Target, a nuclear transport factor 2 family protein from Streptomyces canus: MTAIQRTPTDTVRSLFAAIDDGNFVSEIDTLVAEDVYFHFGSTEPQSTKAALVGTMEALGGSIDGIRHDISALWEPEPGTVVVTCDVHYRRNDGRELTLPCCNVFRVRDGLVHDYRIYMDINPALAP

Starting design, an 86-residue minibinder: GSSLRSVYARAFKDGVEVEAEVFLVGANERGEVLVLVEVSYRDGTHSILFYVIVPREVYERLVEAAESGSVEVVVDVDRRTVRVER

Computed backbone of the complex, before any changes:
């Protein structure tokens, strides 16, 4: 049996780094499972890596930059990683804002299989 | 599903009663005690996910609610608060 060497917390740190560096789409195959369950705030849950990419690209239509300021990241149970953070958004119109966020990930074999984002994104998307 | 313990709660959004499930996460590395809230509607609004940092004594009551079911849990979605009654 061969396992991916990366720990669950390392997988999640790599995912946030990829997002913040603008490399999420190019790196996603090393981070996220094909059949990932994805639920973002008040949106409908989605399945598949392709749906997750679509959501991130749609967000990019109004968001110029993003940075996660992680305040805590820990593994309360094997394979489950919880992150609390402030997310800094730069909008395409030049406005900036910061929103609190909690993410819960389930990781297996170095890949995210379940990705839930507990936050209200609407202030970042308002006209 | 979830491996986290949870309890069902009555929730209120814009004065309308809805249902929520409150998941017990526990203390983070900073010692803050967290719960996650999942709100579901049938009135045409989406599911809502958010977290709440609660006082330790509230968290302990939520654990009691999850174990016994004898304690009522109430969520105010607009204020993003969780409280335990009785």
């Amino acid at each position: 049996m061969t396992a991916i060497q990366r720990t669950p917390t390392d997988t999640v740190r790599s995912l946030f780094a990829a997002i913040d560096d603008g490399n999420f789409v190019s790196e996603i195959d090393t981070l996220v499972a094909e059949d990932v369950y994805f639920h973002f705030g008040s949106t409908e849950p989605q399945s598949t890596k392709a749906a997750l990419v679509g959501t991130m690209e749609a967000l990019g239509g109004s968001i110029d930059g993003i940075r996660h300021d992680i305040s805590a990241l820990w593994e309360p149970e094997p394979g489950t990683v919880v992150v609390t953070c402030d997310v800094h958004y730069r909008r395409n119109d030049g406005r900036e804002l910061t929103l609190p966020c909690c993410n819960v990930f389930r990781v297996r074999d170095g890949l995210v299989h379940d990705y839930r984002i507990y936050m209200d994104i609407n202030p970042a998307l308002a006209p | 599903g979830s491996s986290l313990r949870s309890v069902y709660a009555r929730a209120f959004k814009d004065g309308v009663e809805v249902e929520a499930e409150v998941f017990l996460v526990g203390a983070n590395e900073r010692g803050e005690v967290l719960v996650l809230v999942e709100v579901s509607y049938r009135d045409g609004t989406h599911s809502i996910l958010f977290y709440v940092i609660v006082p330790r004594e509230v968290y302990e009551r939520l654990v009691e609610a999850a174990e016994s079911g004898s304690v009522e849990v109430v969520v105010d979605v607009d204020r993003r608060t969780v409280r335990v009654e009785r």

The site lies mostly on the target's strands and includes Trp74, Val82, Thr84, Pro100, Cys101, Cys102, Val104, Arg116 and Tyr118. Every structure and outcome here is a computed prediction, and no binding has been measured. Each swap is made in the binder and judged against the working design, the best one so far.

## Design 1: position 25

Problem: Suppose valine 25 to leucine is introduced. What happens to binding?

Solution: It is predicted to weaken. On the binder's second strand, Val25 rests against target Trp74 and Val82, whereas leucine keeps only Val82. Contacts with target Ser71, Glu77 and Arg116 also disappear, suggesting that the new shape shifts the fit.

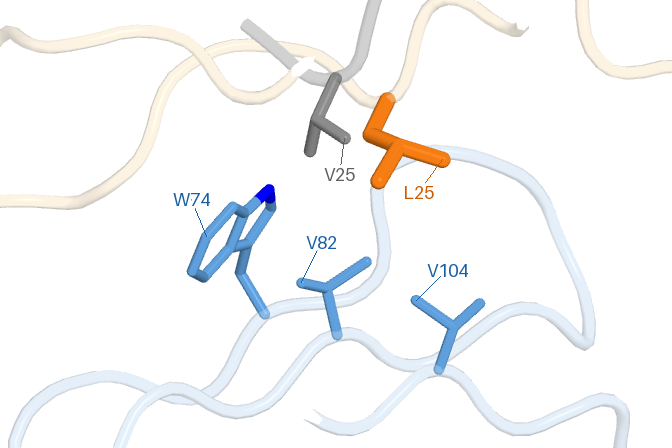
Valine 25 to leucine, with the old side chain gray, the new one orange, and target Trp74, Val82 and Val104 blue. These views use one predicted model apiece and draw its polar contacts as dashes; the text goes by what most predictions agree on, which may be fewer bonds.

## Design 2: position 51

Problem: Is tyrosine 51 to aspartate bad news for binding?

Solution: Yes, the prediction is far worse. Tyr51, on the binder's fourth strand, covers target Pro100, Cys101 and Cys102. With aspartate, the binder cannot be placed reliably, probably because a small charged group suits this nonpolar patch poorly.

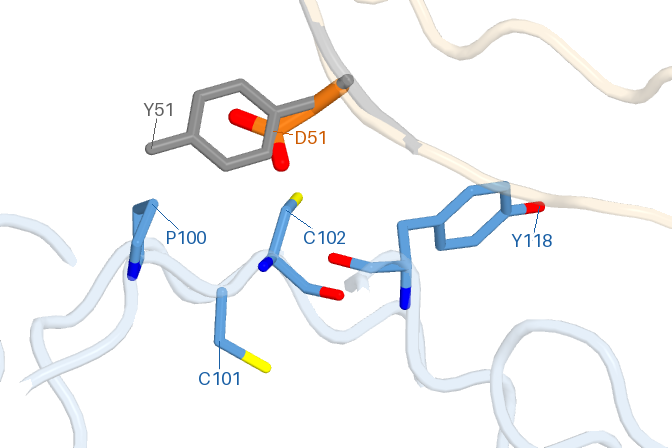
Tyrosine 51 to aspartate, near target Pro100, Cys101 and Cys102.

## Design 3: positions 25 and 38

Problem: With valine 25 to lysine and glutamate 38 to serine, does the binder gain or lose affinity?

Solution: It loses a great deal of predicted affinity, and no dependable complex emerges. Lysine brings charge toward target Trp74 and Val82, while serine removes a third-strand carboxylate that bonds with target Arg116 and Tyr118. This design cannot separate their effects.

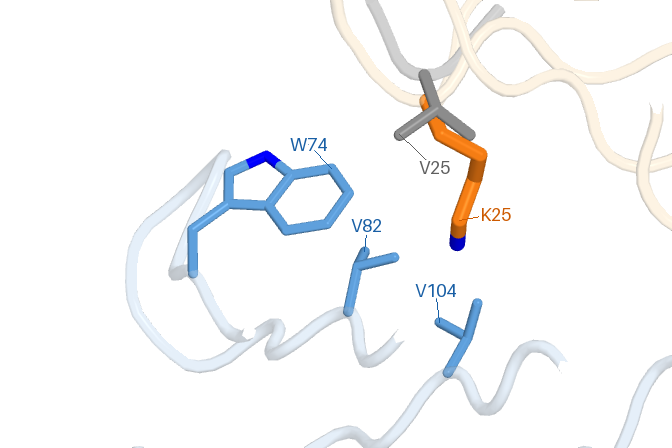
Valine 25 to lysine, beside target Trp74, Val82 and Val104.

## Design 4: position 28

Problem: Is complex formation favored or disfavored by asparagine 28 to alanine?

Solution: Neither; the prediction hardly moves. On the binder's second strand, Asn28 touches target Ala72 and Trp74, and alanine retains Trp74. Contacts with target Ser71 and Glu77 also lapse, so they seem dispensable. The swap is not kept.

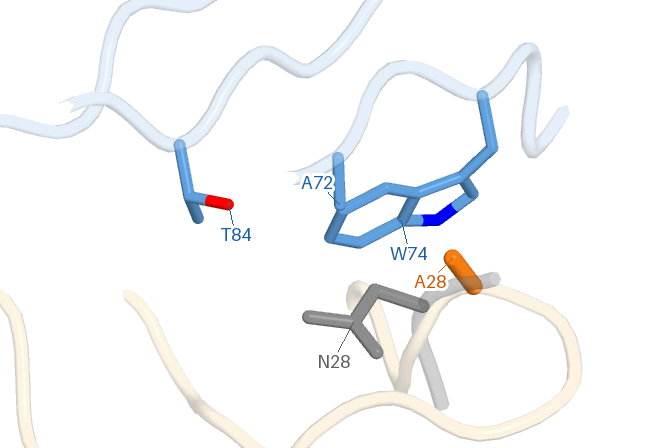
Asparagine 28 to alanine, with target Ala72, Trp74 and Thr84.

## Design 5: position 30

Problem: Suppose the binder carries arginine 30 to glutamate. How does binding respond?

Solution: Little change is expected. The loop arginine leans on target Ser71, which glutamate only grazes. Elsewhere, packing with target Tyr118 is gained and a backbone hydrogen bond to target Gly41 is lost. The sign of this charge appears unimportant, and arginine stays.

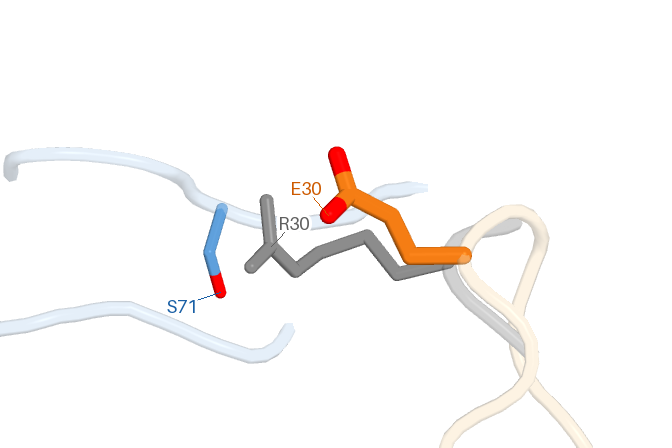
Arginine 30 to glutamate, beside target Ser71.

## Design 6: position 80

Problem: May I ask whether arginine 80 to tyrosine is bad news for binding?

Solution: No, the predicted news is neither good nor bad. Arg80, on the binder's sixth strand, packs against target Asp120 and forms a salt bridge with it. Tyrosine offers a hydrogen bond instead, apparently a fair exchange, but is not adopted.

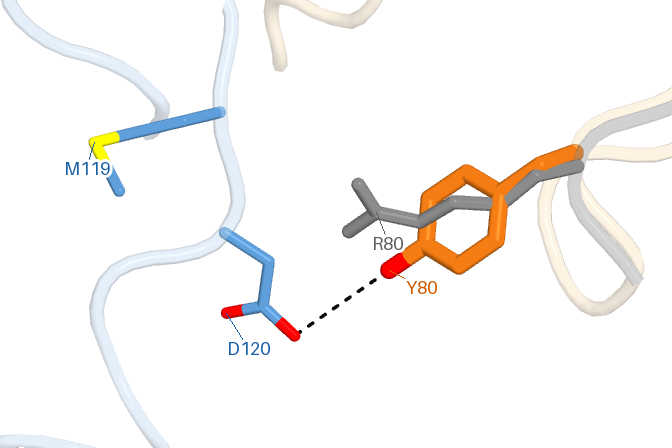
Arginine 80 to tyrosine, near target Met119 and Asp120.

## Design 7: positions 28 and 51

Problem: Is affinity gained or lost with asparagine 28 to tyrosine and tyrosine 51 to arginine?

Solution: Much of the computed affinity is lost, and the binder's placement becomes uncertain. Tyrosine adds bulk by target Ala72 and Trp74, while arginine puts charge where a ring covers target Pro100 through Cys102. The latter recalls design 2, though either swap could be responsible.

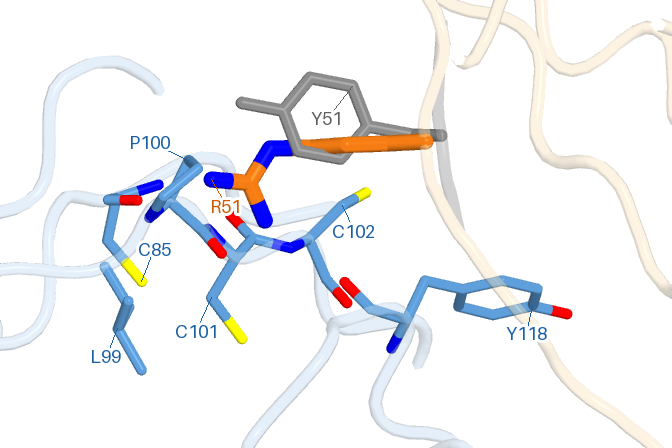
Tyrosine 51 to arginine, with target Pro100, Cys101, Cys102 and Tyr118.

## Design 8: position 25

Problem: Does valine 25 to aspartate favor or disfavor the complex?

Solution: It strongly disfavors the modelled complex, leaving no trustworthy arrangement. Valine's partners, target Trp74 and Val82, are hydrophobic. Burying a carboxylate there would likely strip away its water with little compensation.

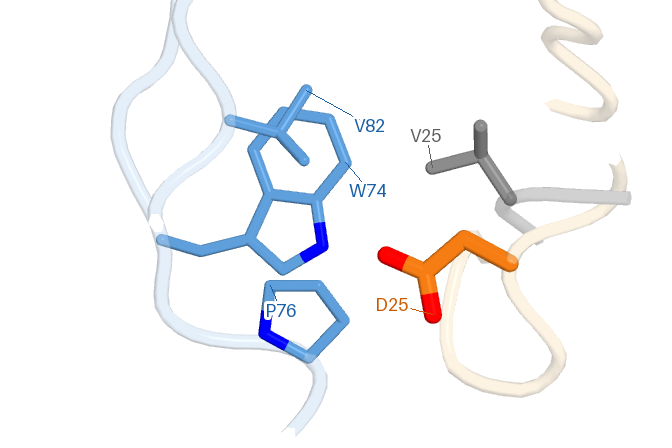
Valine 25 to aspartate, near target Trp74, Pro76 and Val82.

## Design 9: positions 25 and 51

Problem: Suppose valine 25 to tyrosine and tyrosine 51 to tryptophan arrive together. What happens to binding?

Solution: Predicted binding stays about level. Binder Tyr25 trades target Trp74 for Val104 while keeping Val82, and binder Trp51 covers the same patch as before. The backbone of binder Ala27 gains a hydrogen bond to target Trp74. The larger rings seem tolerated as a pair, but neither is carried forward.

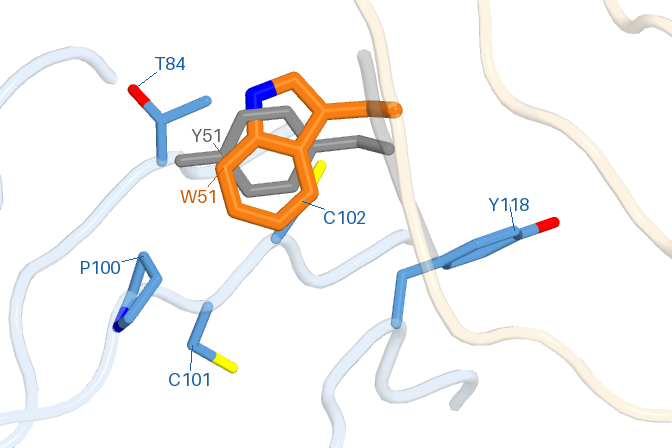
Tyrosine 51 to tryptophan, with target Thr84, Pro100, Cys101 and Cys102.

## Design 10: positions 34 and 49

Problem: Are leucine 34 to arginine and leucine 49 to tyrosine bad news for binding?

Solution: Yes, very bad news in the prediction, which finds no convincing complex. Leu34, on the binder's third strand, meets target Trp74. Leu49, on its fourth, lies against target His39, Gly41 and Tyr118. Charge at the first position, bulk at the second, or both may spoil the fit.

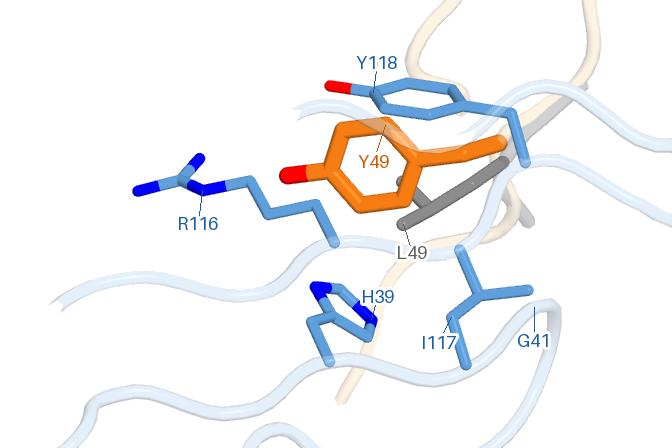
Leucine 49 to tyrosine, near target His39, Gly41 and Tyr118.

## Design 11: positions 36 and 38

Problem: Does a variant with leucine 36 to lysine and glutamate 38 to lysine gain or lose affinity?

Solution: Its predicted affinity falls sharply, and its position is unresolved. On the binder's third strand, Leu36 contacts target Cys102 and Tyr118, and Glu38 pairs with target Arg116. The lysines plausibly bury one positive charge and set another against that arginine.

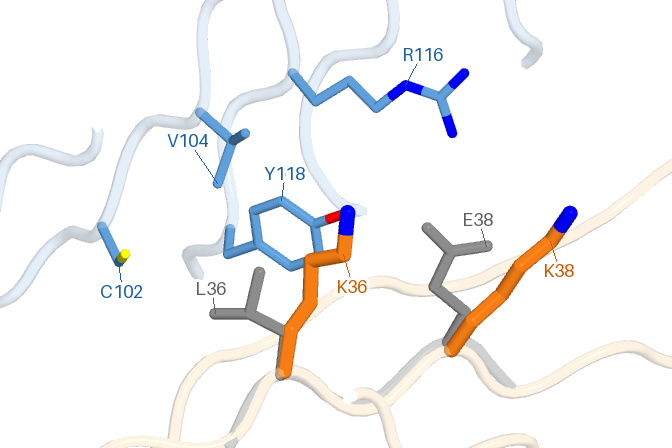
Leucine 36 to lysine and glutamate 38 to lysine, with target Cys102, Arg116 and Tyr118.

## Design 12: position 27

Problem: Is complex formation favored or disfavored by alanine 27 to phenylalanine?

Solution: Disfavored, according to the prediction. This second-strand alanine only brushes target Trp74, and phenylalanine bonds to it through the backbone without adding ring packing. A hydrogen bond to target Ser42 appears, but links to target Gly41, Glu77 and Arg116 vanish. The bulk may nudge the binder out of position.

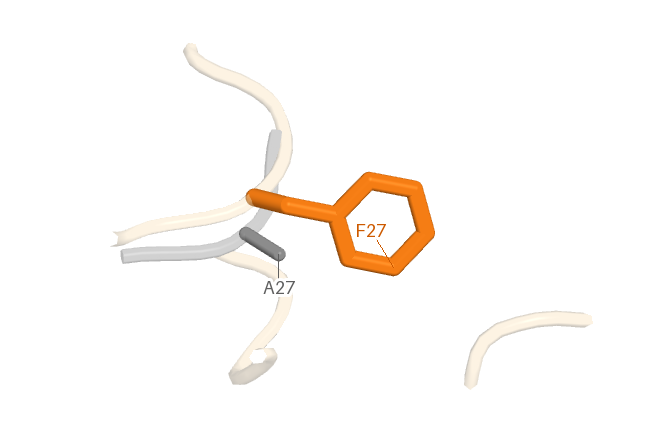
Alanine 27 to phenylalanine, with no target residue near enough to draw.

## Design 13: position 47

Problem: Suppose serine 47 to methionine is introduced. What becomes of binding?

Solution: It is predicted to improve. On the binder's fourth strand, serine only skims target His39, Gly41, Ser42 and Thr43. Methionine settles against Ser42, perhaps thanks to its longer, flexible side chain. Binder Tyr51 also reaches target Thr84, although binder Leu49 loses its backbone hydrogen bond to target Gly41. This becomes the working design.

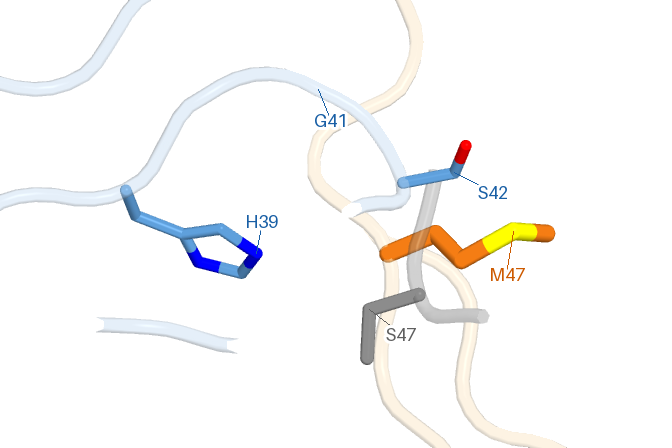
Serine 47 to methionine, beside target His39, Gly41 and Ser42.

## Design 14: positions 48 and 53

Problem: May I ask whether isoleucine 48 to tyrosine with isoleucine 53 to alanine is bad news?

Solution: Yes, modelled binding is far weaker. Both sit on the binder's fourth strand. Ile48 has no lasting partner, and tyrosine scarcely reaches target Asp120. Binder Ile53 presses on target Trp74, a contact alanine loses. That loss may explain the drop, despite binder Tyr51 gaining contact with target Pro100, but neither swap is tested alone.

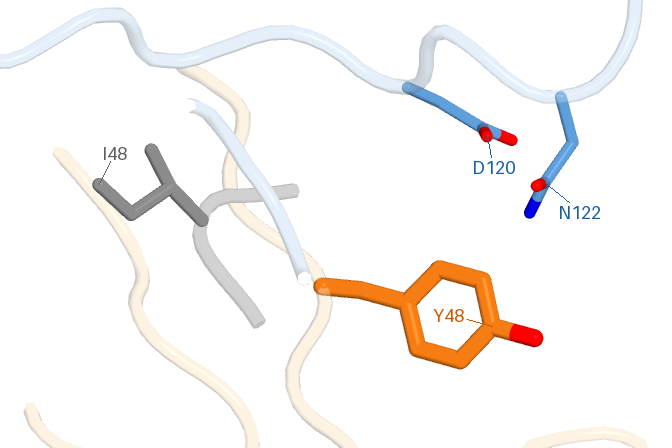
Isoleucine 48 to tyrosine, near target Asp120 and Asn122.

## Design 15: positions 2 and 34

Problem: With serine 2 to threonine and leucine 34 to glutamate, does affinity rise or fall?

Solution: It is expected to fall steeply, with no reliable placement. Ser2, in a binder loop, makes only glancing contact with target Arg106, whereas binder Leu34 packs against target Trp74. The charged swap is the likelier cause, echoing design 10, though it is not isolated.

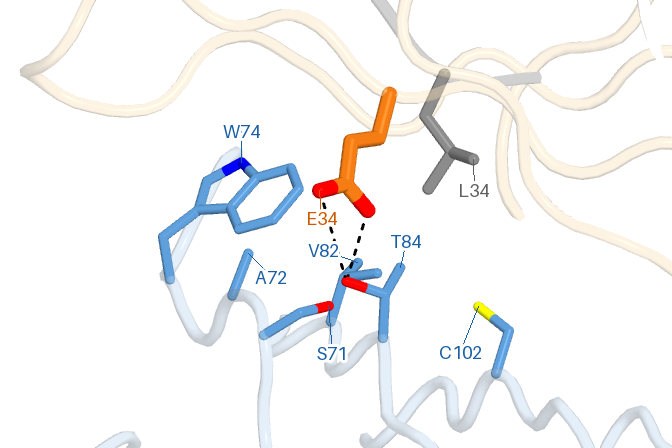
Leucine 34 to glutamate, with target Trp74, Val82 and Thr84.

## Design 16: position 25

Problem: With binder Met47 in place, does valine 25 to aspartate favor or disfavor the complex?

Solution: The computed complex is again heavily disfavored and its geometry uncertain. Valine here nestles among target Trp74, Pro76 and Val82. The methionine apparently cannot offset a charge in this hydrophobic cluster.

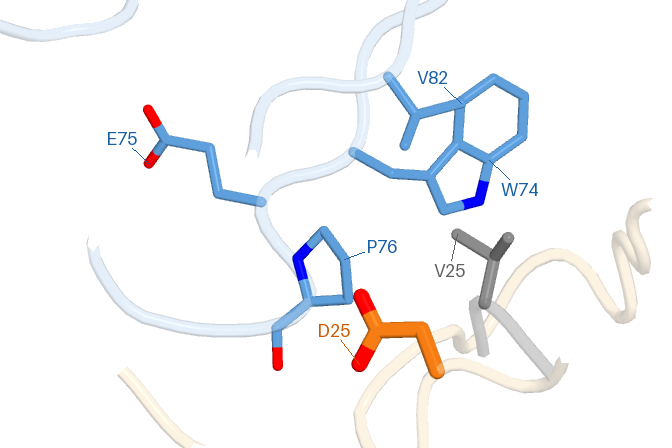
Valine 25 to aspartate, beside target Trp74, Pro76 and Val82.

## Design 17: position 38

Problem: Suppose glutamate 38 to serine is made alone. What happens to binding?

Solution: Little change is predicted, although serine gives up the salt bridge to target Arg116 and both the hydrogen bond and packing with target Tyr118. These contacts seem to add little, which points toward the lysine as the trouble in design 3. The working design keeps glutamate.

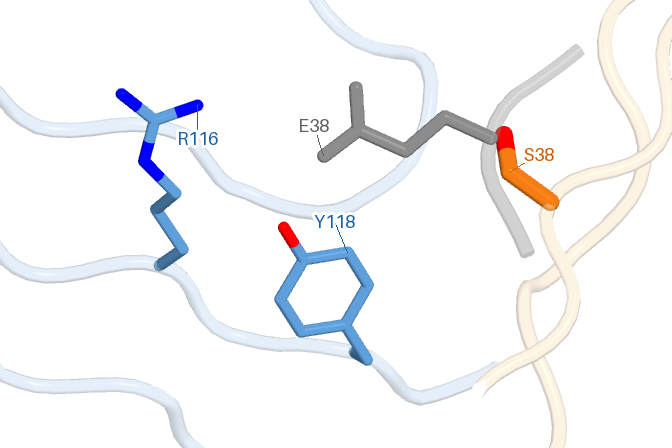
Glutamate 38 to serine, near target Arg116 and Tyr118.

## Design 18: positions 36 and 51

Problem: Are leucine 36 to isoleucine and tyrosine 51 to phenylalanine bad news for binding?

Solution: No, they are predicted to be good news. In the working design, Leu36 meets only target Tyr118, and isoleucine adds Cys102. Phenylalanine keeps tyrosine's contacts with target Thr84, Cys101 and Cys102 and adds Pro100. Binder Leu4 and Leu34 reach target Val104 and Thr84 respectively, while binder Glu38 loses its hydrogen bond to target Tyr118. Different branching and a ring without its hydroxyl may allow closer packing, but their shares are unknown. Both swaps are kept.

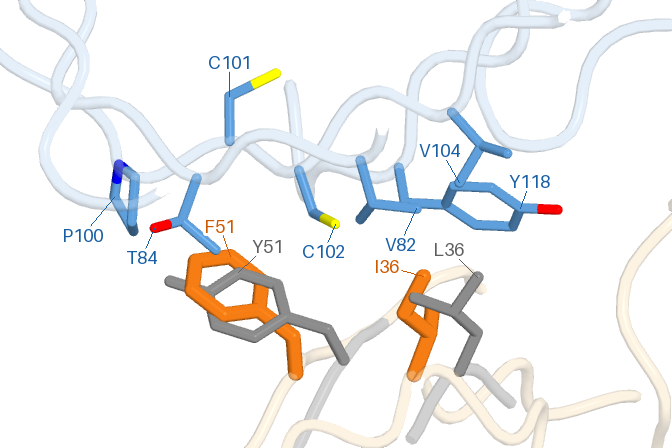
Leucine 36 to isoleucine and tyrosine 51 to phenylalanine, with target Thr84, Pro100, Cys102 and Tyr118.

## What this target wants

The best overall is design 18, which combines serine 47 to methionine, leucine 36 to isoleucine and tyrosine 51 to phenylalanine. It is predicted to bind far better than the start, with a confidently modelled interface.

Final design: GSSLRSVYARAFKDGVEVEAEVFLVGANERGEVLVIVEVSYRDGTHMILFFVIVPREVYERLVEAAESGSVEVVVDVDRRTVRVER

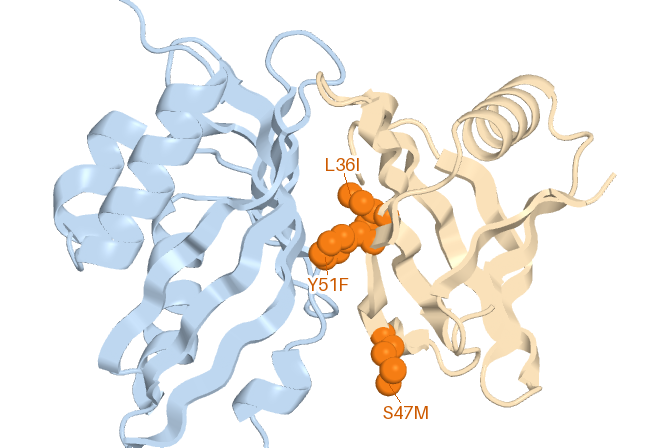
The whole final complex, with the target pale blue, the binder pale orange and side chains that differ from the start as orange spheres.

The predictions favor a hydrophobic face across the binder's strands. Its Val25, Leu34 and Ile53 gather around target Trp74, its Ile36 meets target Cys102 and Tyr118, and an aromatic ring at position 51 covers target Thr84 and Pro100 through Cys102. Methionine at binder position 47 is the only improvement traced to a single swap. The polar side chains at binder positions 28, 30, 38 and 80 each tolerate the one replacement tried alone.

Above all, the predictions favor keeping charge off that face: every design with a charged residue at binder position 25, 34, 36 or 51 fares far worse, although only aspartate at 25 and 51 is tested alone. Shape seems to count too, so they also argue against leucine at 25, phenylalanine at 27 and, less certainly, trimming position 53 to alanine.